The target is an archaeal class IV adenylate cyclase.

Target sequence: MKEVEVLVKVLSKKNDVLDILNKFNFIGKKKVLDIYFYDEKRDALKPKEGKLTECFRLRKKDKNNYITYKIDYFDDAGTWIYSDEEETQVNDFRVTTKIISHLGLKPLIEIDNIKHTFLTNEYEIVLEEVKGLGLFLEVERQNITKTENISEVKQKILDFINSLGIKVSKELNAGKPELMLKKNSQVS

Starting minibinder: GLSPETVRELARKYSTLIIVVRRILARFARKRARGTLSLQQEEQEAFLKEILPLLQEALATVDTGAANPVTDAGMARLKDVILDSRS

A model of the two together, with the target as the first chain:
């Protein structure tokens, strides 16, 4: 099943955006802290050309903690095919961090995010406030018909976003980890 | 009775939740086939399989005044599972 999403930066004020989005089915608000790690000895976990194709993270979602390993696979043309993702819950964030450190892994980036999730029949809508990066809107099409291609679905998502009356950027071609890596590389 | 406006709003909400539950269950089926479904996800899968027919009943009877088969606690747990399943 194909999943198509669009990520944009939000230029309107948070409360104005929330007022608009509260017309939809609000599911909940969640604080999510991600710490991505790298290994100085293992190149696979290091960013390559600003991308994290193989990553390891410790995630805190409110009271719940997770470790995640993810690797992306691409075809010869560089098009994403699929990801392998292994994720499990851990009980103690602090102890897990110490274990990771003893294994020789070092912090690479930290993504501190507050997410508000809304649903429609067609879309999952997430307003994200990311410390140090700003405010983002992520919209995903829940179902894709056999007569729709990815470009058509992306255009429909963009049309939906533009109909909301929220001031936004053009579609971003990078995820929040990549944006944070770019921001951090610009610090002298 | 409920107003036609309220009925449409509830029908929309139930329809949306059914779609999301099916997507999560499909993801869990793939993880099970790969041997990577966690114990927490097995518990969530069992819950989602139980609540799905209740959501379908709620949608089917939304305009009849029948008692809602989905409890407040069931709805709260469903929302937690949805939020937890997000990447």
């Amino acid at each position: 099943m194909k999943e198509v999403e669009v990520l944009v930066k939000v230029l309107s004020k948070k409360n104005d955006v929330l007022d608009i989005l509260n017309k939809f089915n609000f599911i909940g608000k969640k604080k999510v802290l991600d710490i991505y790690f790298y290994d100085e000895k293992r190149d696979a976990l290091k960013p390559k050309e600003g991308k994290l194709t193989e990553c390891f993270r410790l995630r805190k979602k409110d009271k719940n903690n997770y470790i995640t390993y993810k690797i992306d696979y691409f075809d010869d043309a560089g098009t994403w095919i699929y990801s392998d993702e292994e994720e499990t819950q851990v009980n103690d964030f602090r102890v897990t961090t110490k274990i990771i450190s003893h294994l020789g892994l070092k912090p690479l980036i930290e993504i501190d995010n507050i997410k508000h999730t809304f649903l429609t029949n067609e879309y999952e809508i997430v307003l994200e406030e990311v410390k140090g990066l700003g405010l983002f809107l992520e919209v995903e099409r829940q179902n894709i018909t056999k007569t729709e291609n990815i470009s058509e679905v992306k255009q429909k998502i963009l049309d939906f976003i533009n109909s909301l009356g929220i001031k936004v950027s053009k579609e971003l071609n990078a995820g929040k980890p990549e944006l944070m890596l770019k921001k951090n590389s610009q610090v002298s | 009775g409920l107003s036609p406006e309220t009925v449409r709003e509830l029908a929309r909400k139930y329809s949306t939740l059914i779609i999301v539950v099916r997507r999560i269950l499909a993801r869990f089926a793939r993880k099970r086939a790969r041997g990577t479904l966690s114990l927490q996800q097995e518990e969530q899968e069992a819950f989602l399989k139980e609540i799905l027919p209740l959501l379908q009943e709620a949608l089917a009877t939304v305009d009849t005044g029948a008692a809602n088969p989905v409890t407040d606690a069931g709805m709260a747990r469903l929302k937690d599972v949805i939020l937890d399943s997000r990447s």

Every structure and outcome here is a computed prediction, and none has been tested by experiment.

We begin with L to I at position 17, in the binder's first helix. The predicted association with the target is on par with the starting design. Leucine only grazes the target's L119, and isoleucine only grazes its N25, so one marginal contact replaces another. We keep leucine.

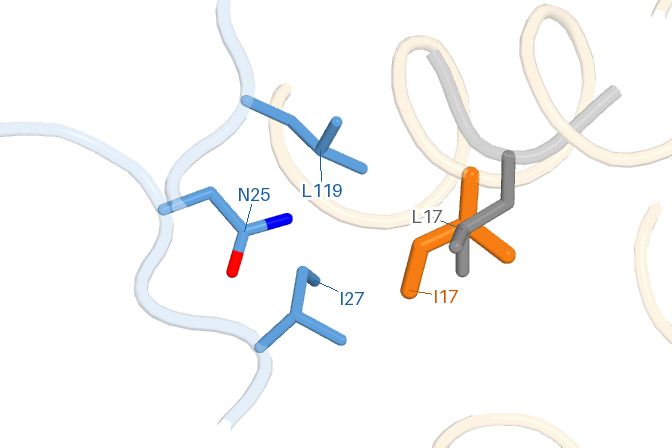
L to I at position 17 near target N25, I27 and L119, with the old side chain gray, the new one orange and target residues blue. Dashes in these pictures mark polar contacts in a single prediction; the description keeps to bonds found in a majority of the models.

Farther along that helix, we try R to H at position 34. What happens to predicted binding is that it stays put. Arginine brushes the target's E85 and E86, while histidine makes no lasting contact. The backbone of binder R86 also loses a hydrogen bond to target K61, at no apparent cost. Arginine stays.

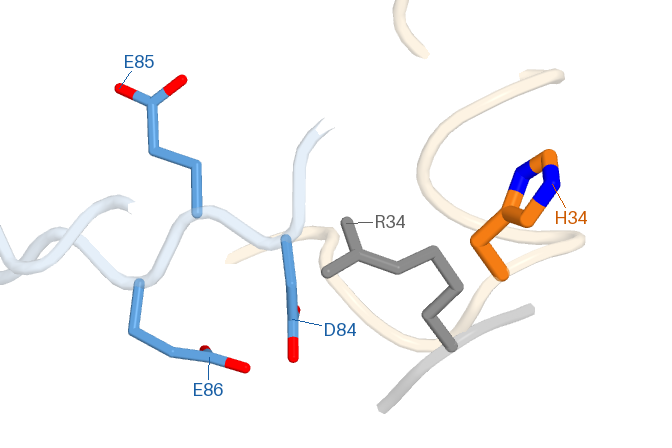
R to H at position 34, with target D84, E85 and E86.

Next come R to N at position 23, K to M at position 79 and I to F at position 82. Swapping these in is expected to leave a far weaker binder. R23 forms a salt bridge with target E140, and both packs against and hydrogen-bonds to Q142. The short, neutral asparagine hardly reaches Q142. In the third helix, methionine preserves the packing against target I27, but phenylalanine mostly gives it up. Either loss could contribute.

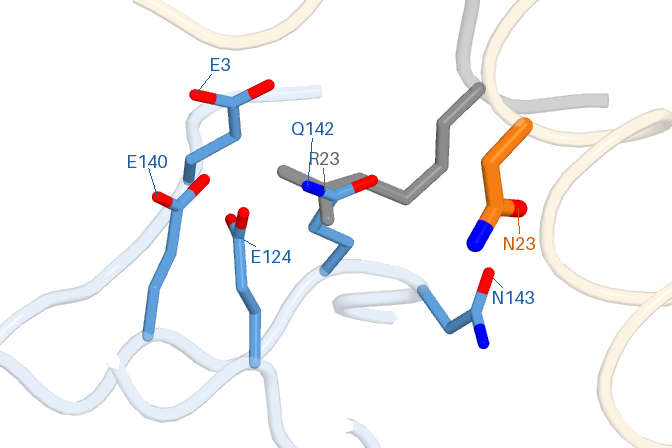
R to N at position 23, with target E124, E140 and Q142.

Now take V to N at position 20, L to F at position 83 and S to D at position 85. Predicted affinity goes down. Asparagine still rests on target L119, though it brings a polar group to a hydrophobic spot. Phenylalanine trades target I27 for K61 and K115, and aspartate loses serine's faint contact with K61. Despite gains elsewhere, binder R23 loses its salt bridge and binder D84 its hydrogen bonds, which may explain the decline.

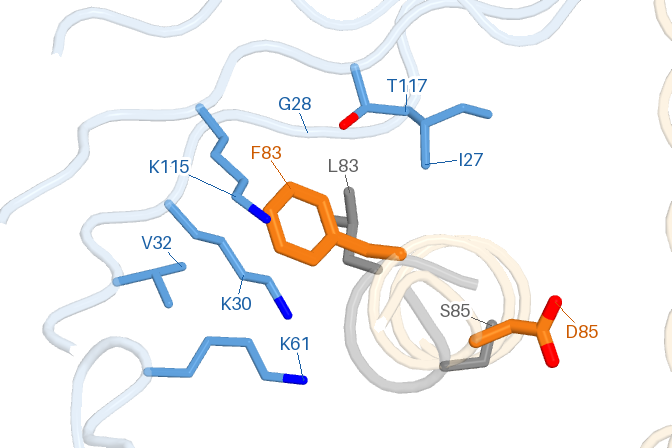
L to F at position 83 and S to D at position 85, with target I27, K30, K61 and K115.

Then we have V to Y at position 20, alone. The modelled binding outlook is likely positive. Tyrosine keeps valine's packing against target L119 and adds hydrogen bonds to the backbone of T120 and Y123, a plausible use of a ring with a polar tip. The pose shifts too: binder R30 meets target M1, and binder D80 pairs with target K30, while R23's salt bridge is lost. This becomes the best design so far.

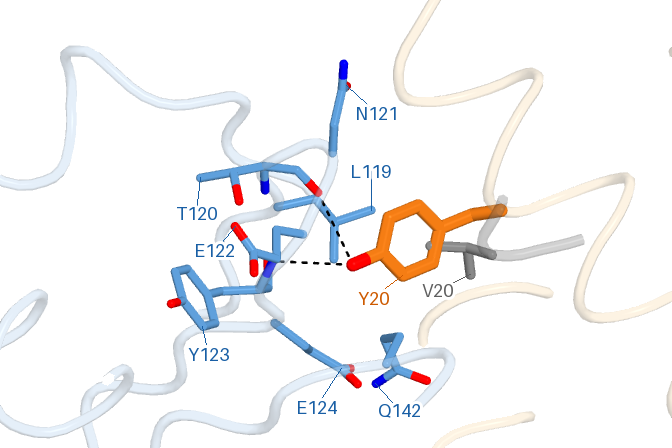
V to Y at position 20, with target L119, T120 and Y123.

On that background, we try L to D at position 17, Y to Q at position 20 and R to H at position 86. The predicted association is strongly disfavored relative to the best design so far. The complex has no reliable arrangement, so we cannot read new contacts. Besides removing tyrosine, this variant removes an arginine in the binder's tail that pairs with target E124, E138 and E140. Histidine, shorter and mostly uncharged, would probably suit that acidic cluster poorly.

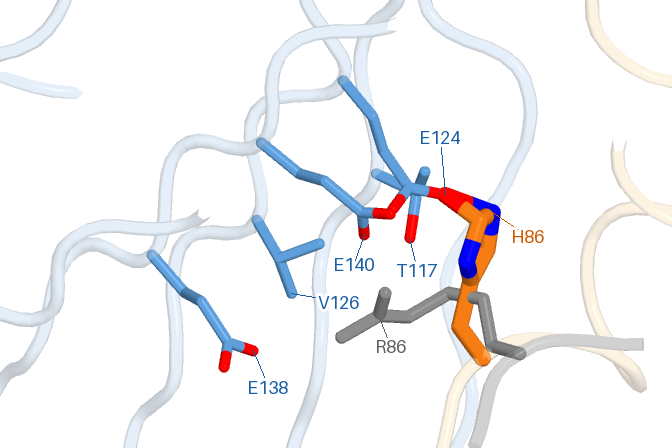
R to H at position 86, with target E124, E138 and E140.

Back in the first helix, consider T to L at position 16, R to Q at position 27 and R to Y at position 30. Here, computed binding goes down. Leucine packs near target N121 but cannot make threonine's side-chain hydrogen bond to it. Glutamine remains peripheral, and tyrosine loses arginine's contact with target M1. The missing hydrogen bond is one candidate explanation.

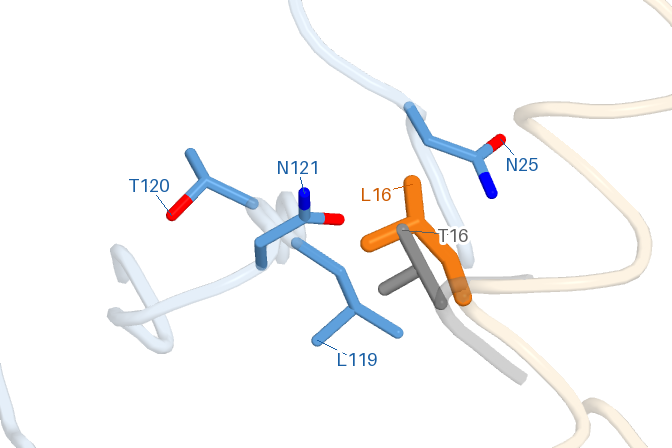
T to L at position 16, with target N25, T120 and N121.

The next variant combines T to I at position 16, Q to N at position 40 and D to T at position 84. Swapping these in should, by prediction, leave a weaker binder. Isoleucine packs against target L119, T120 and N121, again without the hydrogen bond. In the second helix, N40 gains a bond to target Q89, while T84 exchanges a bond to target Y66 for a backbone bond to K61. Position 16 may want a polar group, although neither variant isolates it.

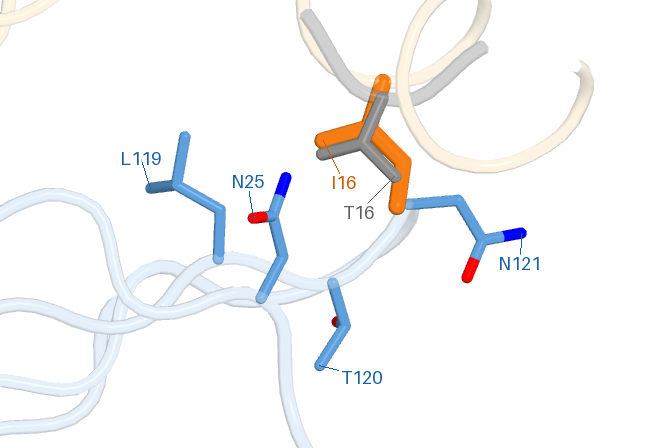
T to I at position 16, with target L119, T120 and N121.

Now we make L to K at position 17, Q to K at position 40 and L to V at position 83. Predicted affinity falls sharply, and the binder's placement becomes uncertain. L83 had lain across target I27, G28, K30 and T117, while the other two residues made only glancing contacts. Both variants with a charge at position 17 lack a dependable pose, which is suggestive, but each carries other edits.

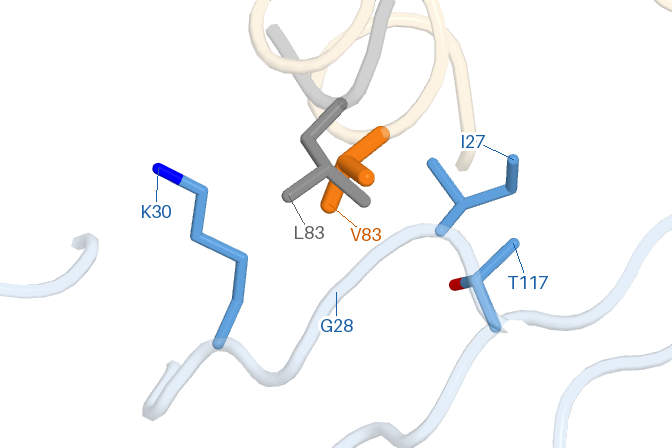
L to V at position 83, with target I27, G28, K30 and T117.

Next are I to T at position 19, Q to N at position 40 and L to A at position 83. The computed binding outlook is likely negative. Threonine gives up isoleucine's packing against target N121, position 40 stays marginal, and alanine retains only target K30 from leucine's patch. Binder Y20 and D84 each lose a hydrogen bond as well. The smaller side chains probably leave too little surface in contact.

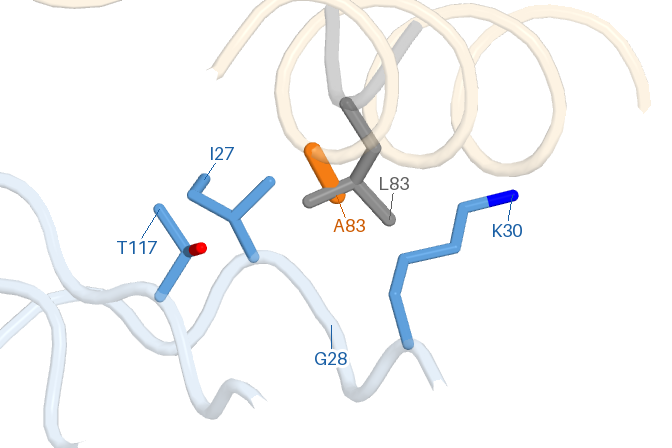
L to A at position 83, with target I27, G28, K30 and T117.

We turn to T to N at position 16, I to V at position 19 and Y to A at position 20. The predicted association is favored over the best design so far. Asparagine keeps the packing against target L119 and T120, and bonds to N121 through both side chain and backbone. Valine settles against target Q142, while alanine gives up tyrosine's hydrogen bonds. Binder S15 now bonds to N121 too, and R23 pairs with target E124. Perhaps less bulk lets the helix sit better, but we cannot separate the edits. All three carry forward.

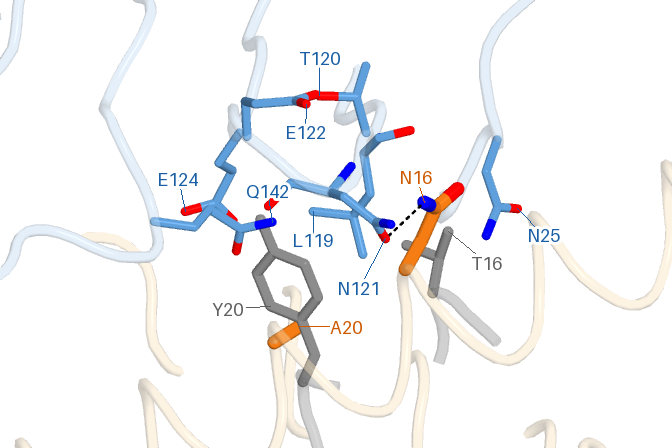
T to N at position 16 and Y to A at position 20, with target L119, T120, N121 and Q142.

From there, we try L to Q at position 83. Modelled binding stays put. Glutamine loses target T117 but still covers I27, G28 and K30, suggesting that this patch accepts a polar side chain of similar size. We keep leucine.

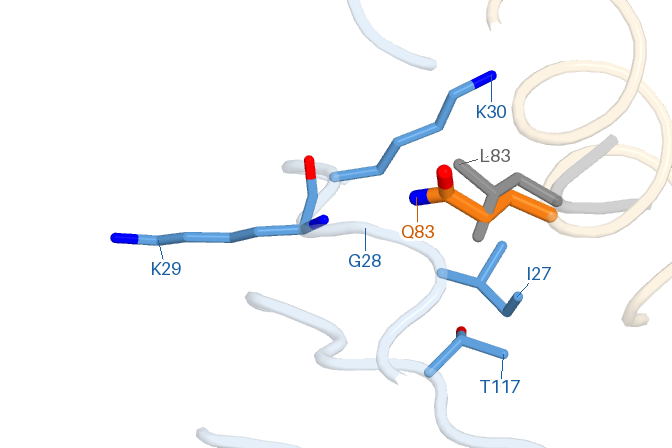
L to Q at position 83, with target I27, G28, K30 and T117.

Then come R to V at position 34, T to K at position 36 and L to T at position 83. Swapping these in is expected to leave an equally good binder. Valine loses arginine's packing against target Y82. Lysine, in the loop after the first helix, gains salt bridges to target D84 and E86. Threonine covers target I27, G28 and K30 and hydrogen-bonds to K30. Gains and losses may cancel, and we keep none of these edits.

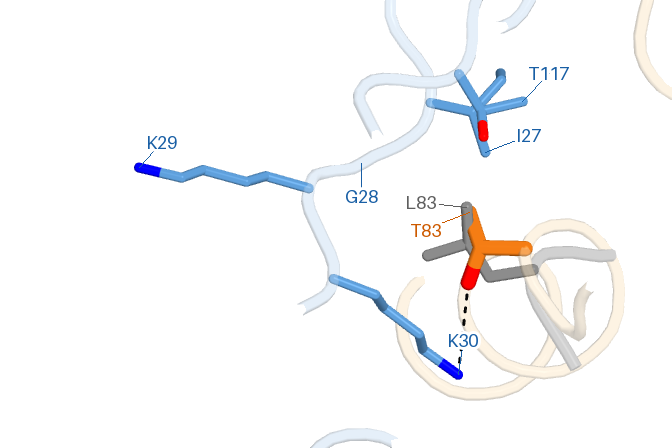
L to T at position 83, with target I27, G28 and K30.

Consider N to R at position 16, R to A at position 30 and R to D at position 34. Predicted affinity drops steeply. R16 bonds to target N25 and N121, but the backbone bond to N121 disappears, as does the bond from binder S15. A30 loses target M1 and a salt bridge to E3, and D34 loses target Y82. Arginine may be too bulky at position 16, and aspartate may be repelled by the target's nearby acidic residues.

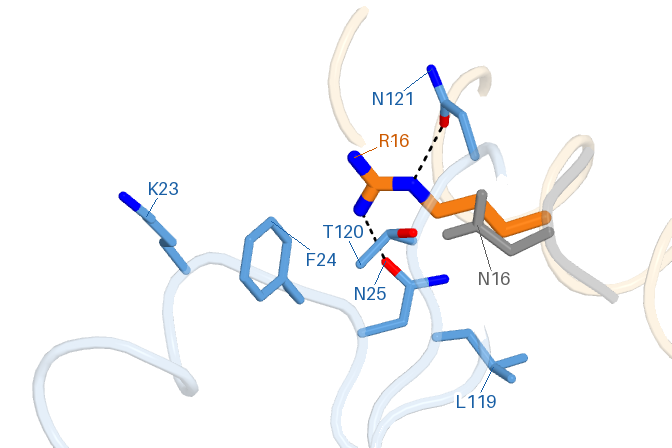
N to R at position 16, with target N25, L119, T120 and N121.

Now we combine A to E at position 26, R to A at position 30 and L to Q at position 83. The predicted binding outlook is likely positive. Glutamate reaches target M1, which A26 did not, as position 30 lets go of it. Binder R23 leaves target E124, packs against M1 and bonds to the backbone of K2 and Q142. Glutamine adds a bond to the backbone of target K29. Since it was neutral alone, the gain plausibly involves the rearrangement around M1. This becomes the best design so far.

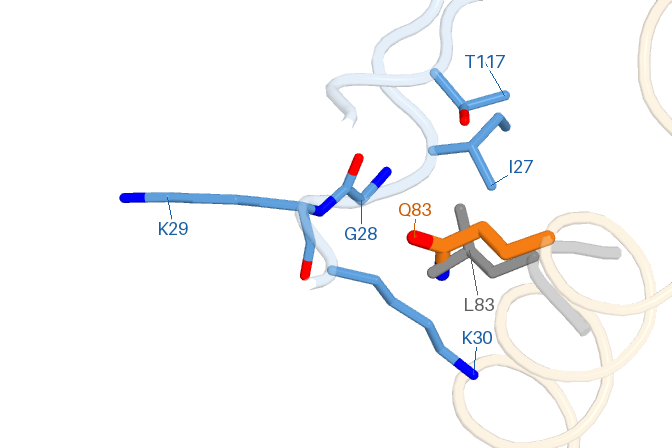
L to Q at position 83, with target I27, G28, K29 and K30.

We try T to K at position 36 on its own. The predicted association is on par with the best design so far. Lysine keeps threonine's packing against target E86 and adds a salt bridge, perhaps too exposed to water to be worth much. Threonine stays.

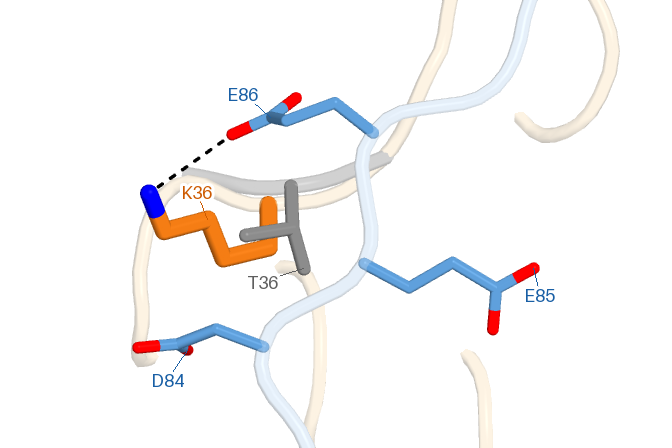
T to K at position 36, with target D84, E85 and E86.

The overall best design therefore carries N16, V19, A20, E26, A30 and Q83. It is predicted to bind far better than the starting design, with a confidently modelled interface.

Final minibinder: GLSPETVRELARKYSNLIVAVRRILERFAAKRARGTLSLQQEEQEAFLKEILPLLQEALATVDTGAANPVTDAGMARLKDVIQDSRS

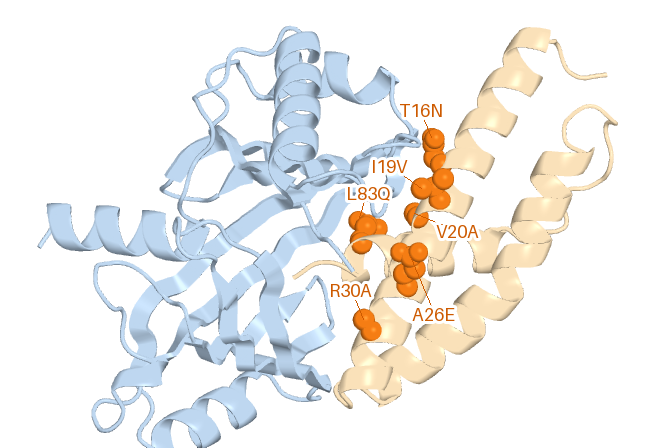
The final complex, with the target pale blue, the binder pale orange and side chains that differ from the start as orange spheres.

So what does this target want? Along the binder's first helix, the predictions favor a compact hydrogen-bonding residue at position 16, facing target N121, and hydrophobic packing at positions 19 and 20, against Q142 and L119. Position 20 takes tyrosine in one setting and alanine in another, so its best size seems to depend on its neighbors. The favored design has arginines at positions 23 and 27 pairing with target E140, and joining E26 against M1.

At the binder's other end, the predictions favor K79 and I82 against target I27, and a medium-sized side chain, polar or not, at position 83. Aspartates at positions 80 and 84 meet the target's lysines, and R86 meets its glutamate cluster.

They disfavor variants with large or hydrophobic residues at position 16, charge at position 17, alanine, valine or phenylalanine at position 83, or no arginine at position 23 or 86, although all of these came with other edits. An extra salt bridge from position 36 brings no predicted benefit.